Designing a minibinder against a DUF4145 domain-containing protein from Enterobacterales

The target is a DUF4145 domain-containing protein from Enterobacterales, and the sequence used here may be one domain of it.

Target sequence: MNGDENYKKWARILEPKALKERVISYSIFIASFELLKEIMIGKLERFYLSFGSEDEFVEYRKKVLDRNKSRLYASISWLTEHNALEQSDIETFERLKKIRNKLSHEMFDLIPEADLLNVTDEINTIISFTRKIELWWFYNLDMAIDPDSYPADLDLDEVMPMTVLLLQVMREVALGDEQAAHNMFVEFTRNYKRDHT

Starting binder, 87 residues: MYFFDFDNVEQQLQDIRRFVKSFPSNKSSSPSTIRKLRRVYKKLQKFLDSFEVLLKKDPNSPNSDFYQFKIEKLKKLIKKAEELLEQ

Here is the predicted structure of the unmutated complex.
Amino acid sequence: MNGDENYKKWARILEPKALKERVISYSIFIASFELLKEIMIGKLERFYLSFGSEDEFVEYRKKVLDRNKSRLYASISWLTEHNALEQSDIETFERLKKIRNKLSHEMFDLIPEADLLNVTDEINTIISFTRKIELWWFYNLDMAIDPDSYPADLDLDEVMPMTVLLLQVMREVALGDEQAAHNMFVEFTRNYKRDHT
Amino acid sequence: MYFFDFDNVEQQLQDIRRFVKSFPSNKSSSPSTIRKLRRVYKKLQKFLDSFEVLLKKDPNSPNSDFYQFKIEKLKKLIKKAEELLEQ
């Protein structure tokens, strides 16, 4: 790479509007990925520990934590055994993890990459992944144990997990589409009040 | 569109346990506090019945072991609520 090409690369990287957009979109992807990890770990942990007793922690350790040294991979193993995840989902997660690690490295080394990642497609992948897990918990726990709280003919396609809505708003912010993010918030405000009154 | 909160069932169970554990062991509770305990007792019975139905419908479900674990915990909490209602 000659000096003129290196200058042009730095000029593109340092341009304030483009820099702002990259920092925002990369940060939103990273936050989205961390939220996905929390969804896989946290709901399962809280379910086992919902009464806060020592024998619940013993059961959580025996049934979940003992599957792997990593709490994350122990949780993935449990979810897979219980049919919340498939093998192809594990492959998708590993691909997303590689992307997160690359973006974290590139945020510190902003110079080396001329061809930047399209984060929108990867955020959409996280949304689909999160929705699959959240609907599994909804169907197998929340609706299953309290069906009278839900319409008898409820279509799962009409269920909006709040973490999915959050990710969708984050995606629109990453795209710079403030109006779309605002419209989603307005729809939430209108519909949420109706559902709780 | 139906909005689904993360941890809804777990939060309900935790709130119920906190209420039952913190309920005074003396006989001077107010009528409104006793009514709250009765509502909690009925909700615990509904949760227990629901888990037992799920277990009977599909005993080979991969979820059957954590339903059974929760049934056990719910039975203990229901017994505690019954003792408090009798004081």

Every structure and every binding effect described below was computed, not measured in a laboratory.

Round 1. The replacements were Glu10Asp/Leu74Arg, and predicted affinity was lower, so the baseline stayed as it was. Glu10, in the binder's first helix, had packed on the target's Lys43, Arg46, Phe47 and Ser50 and formed a salt bridge with Lys43. The shorter Asp10 lost that salt bridge and only grazed the surface. In the third helix, Leu74 had packed on the target's Phe51; Arg74 kept that contact and added a hydrogen bond to Ser50. The binder's Leu13 also came away from Ser50 and Phe51. The lost salt bridge may have contributed, but the pair was not tested apart.

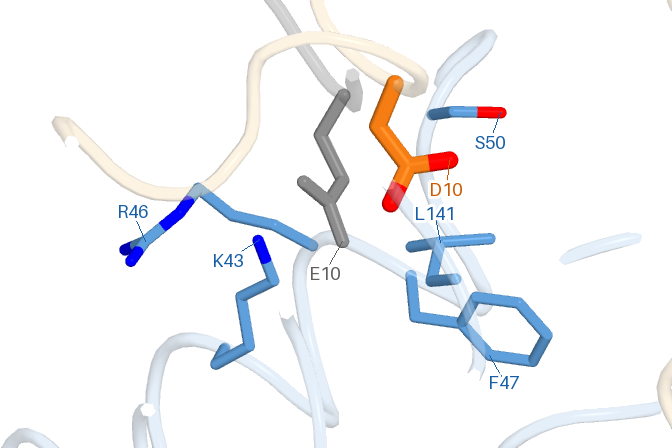
Close-up of Glu10Asp, with the old side chain in gray, the new one in orange and the target's Lys43, Arg46, Phe47, Ser50 and Leu141 in blue. Each close-up shows one of several predicted models, with close polar atoms joined by dashes; the text goes by what most predictions agree on, which may be fewer bonds.

Round 2. With Tyr2Leu/Glu10Pro/Leu77Ala, predicted affinity was about the same, and the baseline was kept. Tyr2 lies on the binder's first strand, where its backbone pairs with the target's Glu158 and Met160 and its side chain packed on Leu154. Leu2 kept the pairing and packed on Phe138, Tyr150 and Val159 instead. Pro10 gave up the salt bridge to Lys43 but still touched Lys43, Arg46 and Phe47, while Ala77, in the third helix, still reached Phe51. The largely preserved contacts fit a level result, though three replacements together can hide opposing effects.

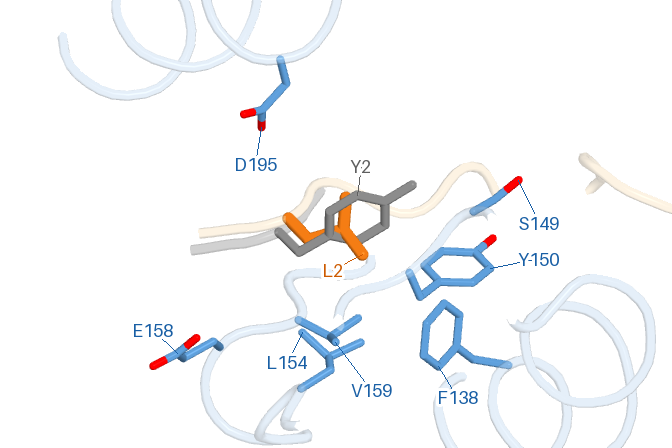
Close-up of Tyr2Leu beside the target's Phe138, Ser149, Tyr150, Leu154, Glu158, Val159 and Asp195.

Round 3. Arg17Ser/Phe66Val came next, and it too left predicted affinity roughly level; neither replacement was carried forward. Arg17, in the first helix, had packed on the target's Phe51 and used its side chain to hydrogen-bond to that residue's backbone. Ser17 did both. Phe66, in the third helix, had packed on Phe47, Tyr48 and Trp78. Val66 kept the first two and lost Trp78, probably because valine is smaller. The binder's Phe69 gained a contact with Asp55, while its Asn63 lost one with Trp136.

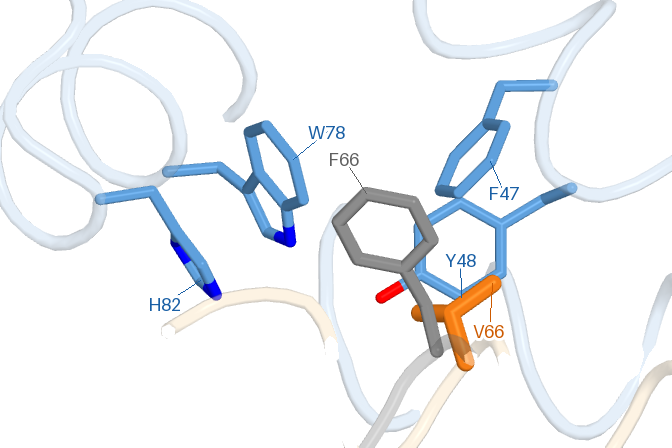
Close-up of Phe66Val beside the target's Phe47, Tyr48, Trp78 and His82.

Round 4. The replacements Leu13Val/Gln14Thr/Phe51Trp made little difference to predicted affinity, and the baseline did not change. In the first helix, Leu13 had packed on the target's Ser50 and Phe51, and Val13 held only Phe51. Gln14 had merely brushed Ser50, whereas Thr14 hydrogen-bonded to its backbone. The binder's own Phe51, in the second helix, had packed on the target's Leu141 and Ile145, and Trp51 did the same. One large aromatic side chain apparently stood in for another there, although the other two replacements could have masked a small effect.

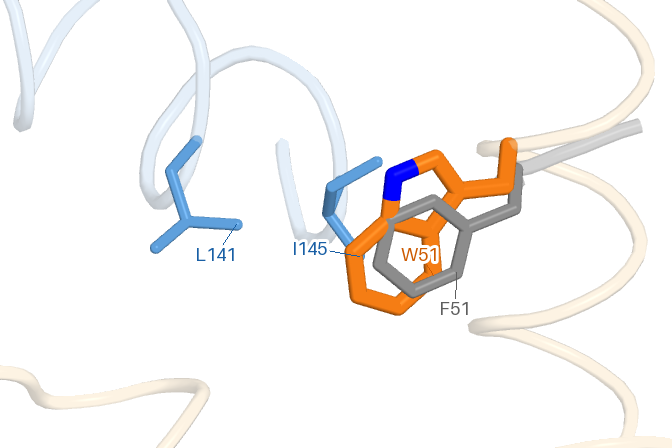
Close-up of Phe51Trp beside the target's Leu141 and Ile145.

Round 5. Phe3Lys/Phe6Gly gave a predicted affinity close to the baseline's, which remained in place. On the first strand, Phe3 had packed on the target's Met160, Met162, Leu165, Phe188 and Asn191; Lys3 kept only the two methionines. In the loop that follows, Phe6 had touched Ile39, Lys43, Arg46, Glu134 and Thr163, and Gly6 held nothing steadily. Elsewhere, the binder's Lys43 gained a salt bridge with the target's Asp146. The contacts do not explain why so much lost packing cost so little.

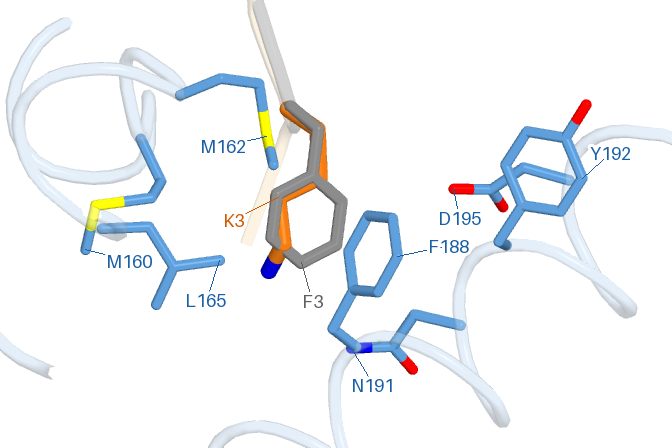
Close-up of Phe3Lys beside the target's Met160, Met162, Leu165, Phe188, Asn191, Tyr192 and Asp195.

Round 6. Under Phe3Gln/Tyr67Ser, predicted affinity was lower, and the design was set aside. Gln3 kept only Asn191 out of the set that Phe3 had covered. Tyr67, in the third helix, had used its side chain to hydrogen-bond to the backbone of the target's Asn140, and Ser67 made no steady contact. Phe4 and Phe6 on the binder also lost some of their packing. A polar side chain probably suits the largely nonpolar surroundings of position 3 poorly, but the loss at position 67 may have mattered as much.

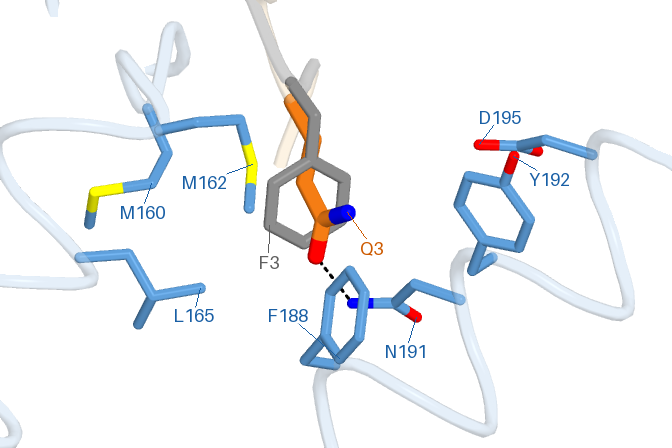
Close-up of Phe3Gln beside the target's Met160, Met162, Leu165, Phe188, Asn191, Tyr192 and Asp195.

Round 7. Phe4Leu/Glu10Asp raised predicted affinity, and both replacements entered the baseline. Phe4, on the first strand, had packed on the target's Phe138, Asp142 and Pro161 while its backbone paired with Met160 and Met162. Leu4 kept the pairing and packed on Phe138, Val159 and Pro161, exchanging an acidic neighbor for a nonpolar one, which may suit a greasy side chain better. Asp10 packed only on Phe47, without the salt bridge to Lys43. Elsewhere, the binder's Asp5 gained a hydrogen bond to Tyr192. Glu10Asp had also been in the weaker pair of round 1, so its own effect remained unclear.

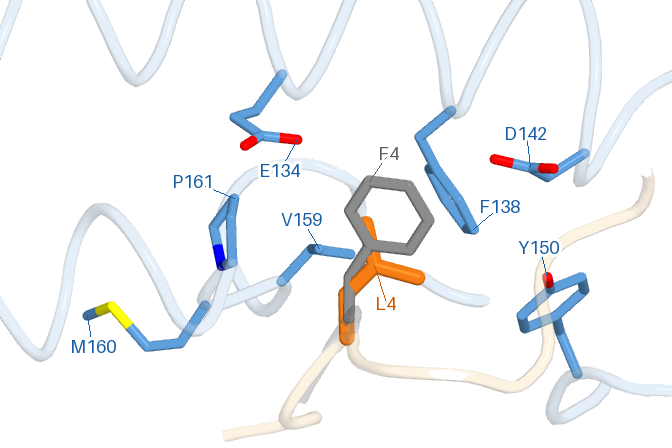
Close-up of Phe4Leu beside the target's Glu134, Phe138, Asp142, Tyr150, Val159, Met160 and Pro161.

Round 8. For Met1Thr/Phe3Glu/Asn8Glu, predicted affinity was lower than that of the new baseline, which stood. Phe3 now also packed on the target's Glu187 and Tyr192, but Glu3 gave up nearly everything and only grazed Met160. Met1, in the leading loop, had packed on Met160, while Thr1 just brushed Asn191. Glu8, at the start of the first helix, gained a salt bridge with the target's Lys43 but sat near the like-charged Glu134. The charge placed among nonpolar residues at position 3 is a likely contributor, though not an isolated one.

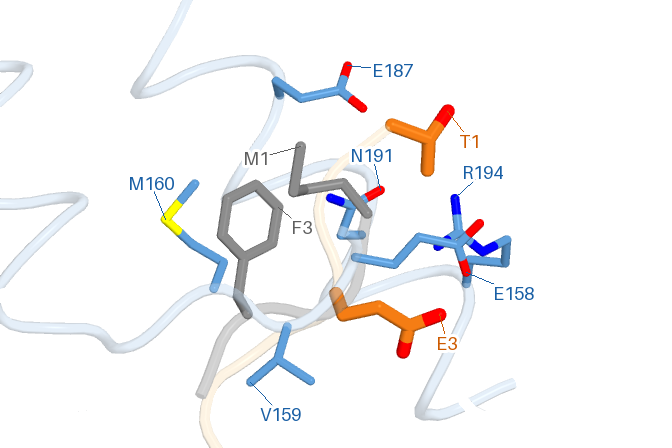
Close-up of Phe3Glu and Met1Thr, with the old binder laid onto the new pose, beside the target's Glu158, Val159, Met160, Glu187, Asn191 and Arg194.

Round 9. Asp10Glu/Lys73Thr left predicted affinity about where it was, and neither was adopted. Restoring Glu10 brought packing on the target's Phe47 and Leu141 and a hydrogen bond to Ser50, but not the earlier salt bridge. Lys73, in the third helix, had packed on Phe51 and Glu56 and formed a salt bridge with Asp55; Thr73 retained only Phe51. The gain at position 10 may have offset the loss at position 73.

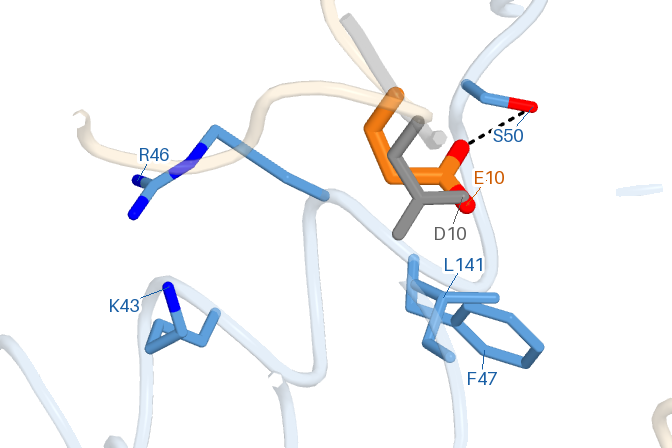
Close-up of Asp10Glu beside the target's Lys43, Arg46, Phe47, Ser50 and Leu141.

Round 10. Tyr2Trp/Phe66Trp brought lower predicted affinity, and the baseline held. Trp2 kept both the backbone pairing and the packing on the target's Tyr150, Pro151 and Leu154. Trp66 stayed on Phe47, Trp78 and Trp137 but lost Trp136. The larger change was nearby: the binder's Tyr67 lost its hydrogen bond to the backbone of Asn140, and its Phe51 lost Leu141. The extra bulk of tryptophan may have disturbed these neighbors, but the contacts do not say which replacement was responsible.

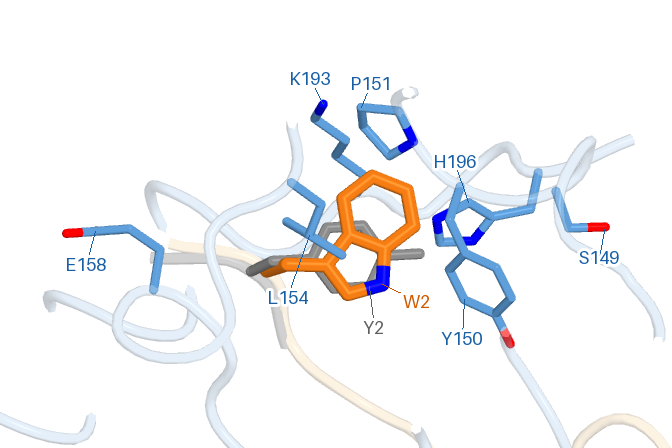
Close-up of Tyr2Trp beside the target's Ser149, Tyr150, Pro151, Leu154, Glu158, Lys193 and His196.

Round 11. After Asp10Lys/Phe51Val, predicted affinity was again lower, with no change to the baseline. Lys10 packed on the target's Arg46, Phe47 and Ser50 and hydrogen-bonded to the backbone of Lys43, yet it put a positive charge close to Arg46. Val51, in the second helix, kept Ile145 but lost Leu141. The binder's Lys43 also lost its salt bridge with Asp146. Like charges at position 10 probably worked against binding, and the smaller side chain at 51 may have added to that.

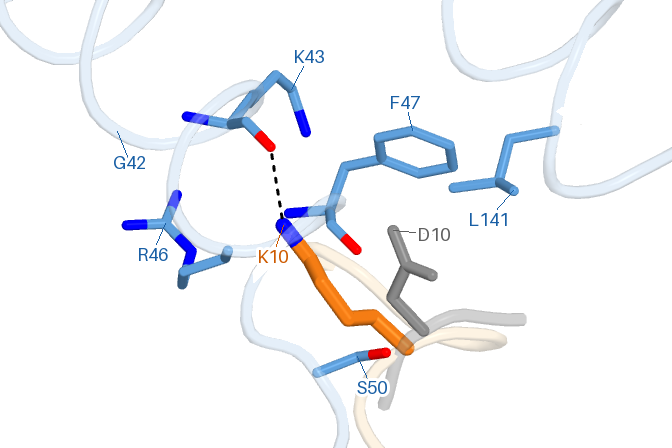
Close-up of Asp10Lys beside the target's Gly42, Lys43, Arg46, Phe47, Ser50 and Leu141.

Round 12. Leu13Gly/Lys43Pro caused a large drop in predicted affinity, and the baseline was retained. Leu13 had packed on the target's Phe51, and the binder's Lys43, in the second helix, had formed a salt bridge with Asp146. Neither new residue made a steady contact. The binder's Ile16 and Val20 moved onto Phe51, but Val9 lost Leu141 and its backbone hydrogen bond to Asp142. Glycine and proline both tend to weaken helices, which may have compounded the lost contacts.

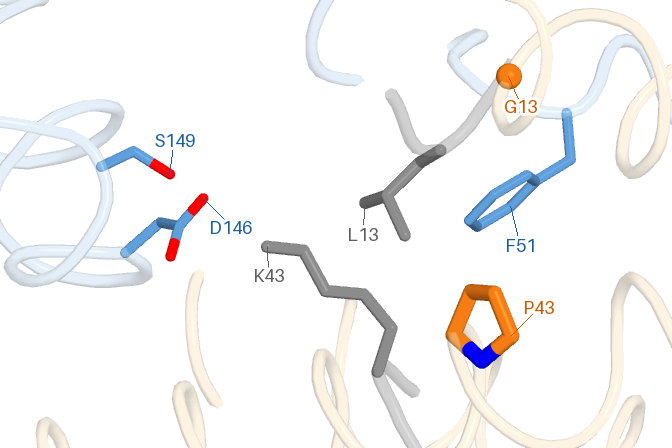
Close-up of Leu13Gly and Lys43Pro beside the target's Phe51, Asp146 and Ser149.

Round 13. Met1Ser/Lys46Ser produced a higher predicted affinity, and the pair joined the baseline. At the two positions themselves, contact was lost: Ser1 only skimmed the target where Met1 had packed on Met160, and Ser46, in the second helix, gave up a salt bridge with Asp148. The gains lay elsewhere. The backbone of the binder's Phe3 hydrogen-bonded to Asp195, Asn8 hydrogen-bonded to Asp146, and Phe66 reached His82. Those gains are consistent with the improvement, but the contacts do not show how the replacements brought them about.

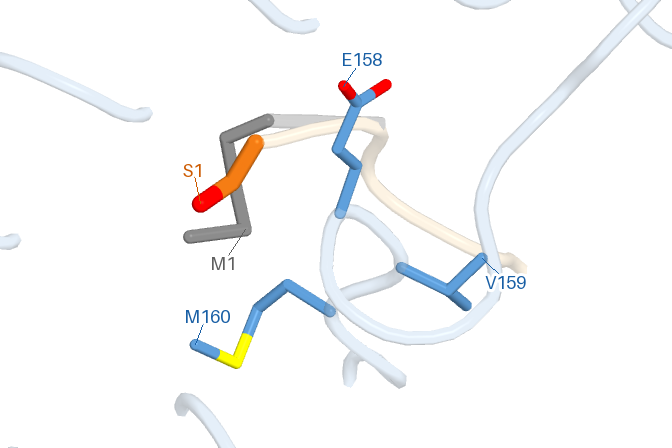
Close-up of Met1Ser beside the target's Glu158, Val159 and Met160.

Round 14. With Gln14Val/Ser50Gly, predicted affinity was lower, so the baseline carried on unchanged. The binder's Ser50, in the second helix, had packed on the target's Ile145 and hydrogen-bonded through its side chain to that residue's backbone. Gly50, which has no side chain to offer, barely grazed it. Val14 did pack on the target's Ser50, where Gln14 had only brushed it. The lost hydrogen bond probably accounts for part of the drop, although Pro62 also came away from His82.

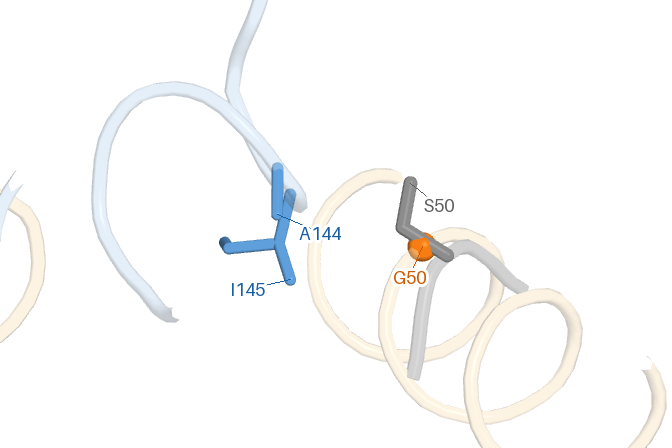
Close-up of Ser50Gly beside the target's Ala144 and Ile145.

Round 15. Tyr2Leu/Asn63His sent predicted affinity far lower, and it was not carried forward. By now Tyr2 packed on the target's Tyr150, Pro151, Leu154 and Asp195, and its side chain hydrogen-bonded to the backbone of Asp195. Leu2 kept the strand pairing but, being nonpolar, could not replace that hydrogen bond. The binder's Phe3 and Asn8 lost hydrogen bonds too. His63, at the start of the third helix, kept the bond to Asn140 and added packing on Trp136, so its contacts show no obvious fault. The same Tyr2Leu had been part of a level result in round 2, before Tyr2 had this hydrogen bond.

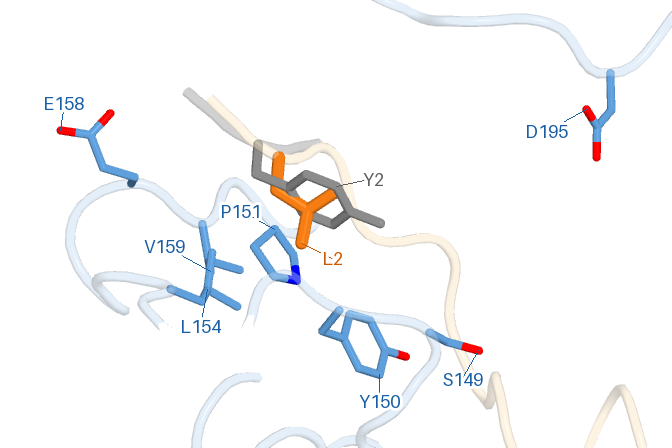
Close-up of Tyr2Leu beside the target's Ser149, Tyr150, Pro151, Leu154, Glu158, Val159 and Asp195.

Round 16. Arg17Asn/Phe66Met/Lys73Ser gave higher predicted affinity, and all three were taken into the baseline. Asn17 kept the packing on the target's Phe51 and the side-chain hydrogen bond to its backbone. Met66 stayed on Phe47, Trp78 and Trp136 but let go of His82. Ser73 held Phe51 while losing Glu56 and the salt bridge with Asp55. Elsewhere, Asp10 gained a hydrogen bond to Ser50, and Phe69 gained packing on Phe47. The smaller side chains may have let the helices settle more closely, but the contacts do not prove it or separate the three.

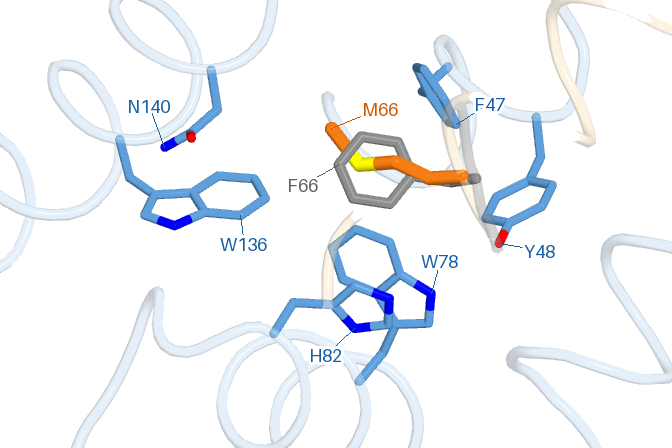
Close-up of Phe66Met beside the target's Phe47, Tyr48, Trp78, His82, Trp136 and Asn140.

The last baseline was the best design overall, with predicted affinity far higher than the starting binder's. It carries Met1Ser, Phe4Leu, Glu10Asp, Arg17Asn, Lys46Ser, Phe66Met and Lys73Ser.

Final binder: SYFLDFDNVDQQLQDINRFVKSFPSNKSSSPSTIRKLRRVYKKLQSFLDSFEVLLKKDPNSPNSDMYQFKIESLKKLIKKAEELLEQ

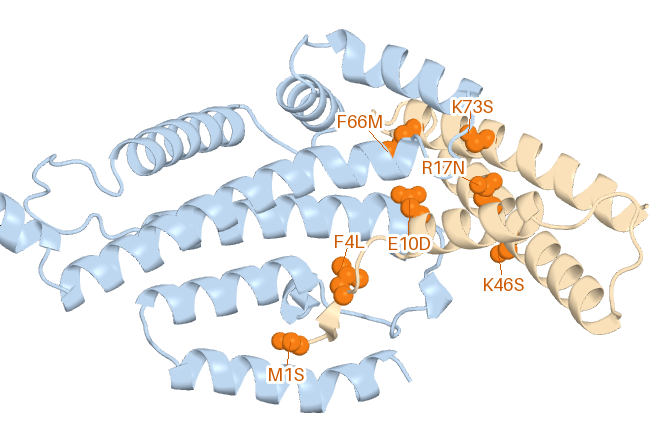
The whole final complex, with the target in pale blue, the binder in pale orange and the side chains that differ from the start as orange spheres.

What does this target want from a binder? The predictions favor a first strand that pairs with the backbone of Glu158, Met160 and Met162 and carries nonpolar or aromatic side chains. Position 3 favors phenylalanine: glutamine and glutamate both appeared in weaker designs, though lysine was tolerated once. Position 4 accepts leucine well. Tyrosine is the safest choice at position 2, since leucine gave one level and one far weaker result and tryptophan came in a weaker pair.

On the first helix, position 10 faces the target's Lys43 and Arg46. An acid looks suitable there, and lysine does not, but aspartate against glutamate remains unsettled. Position 13 favors a nonpolar side chain on Phe51, and a small polar residue is enough at position 17.

On the second helix, the predictions favor lysine at 43 facing Asp146, serine at 50 and a large aromatic at 51, while the lysine at 46 appears dispensable. On the third helix, position 66 favors a nonpolar side chain of moderate size, tyrosine at 67 is worth keeping, and position 73 tolerates small polar residues. The things to avoid are charge in the nonpolar surroundings of position 3, positive charge beside Arg46, and glycine or proline within the contacting helices. Most of these lessons come from replacements made together, so they are best treated as leads to be tested one at a time.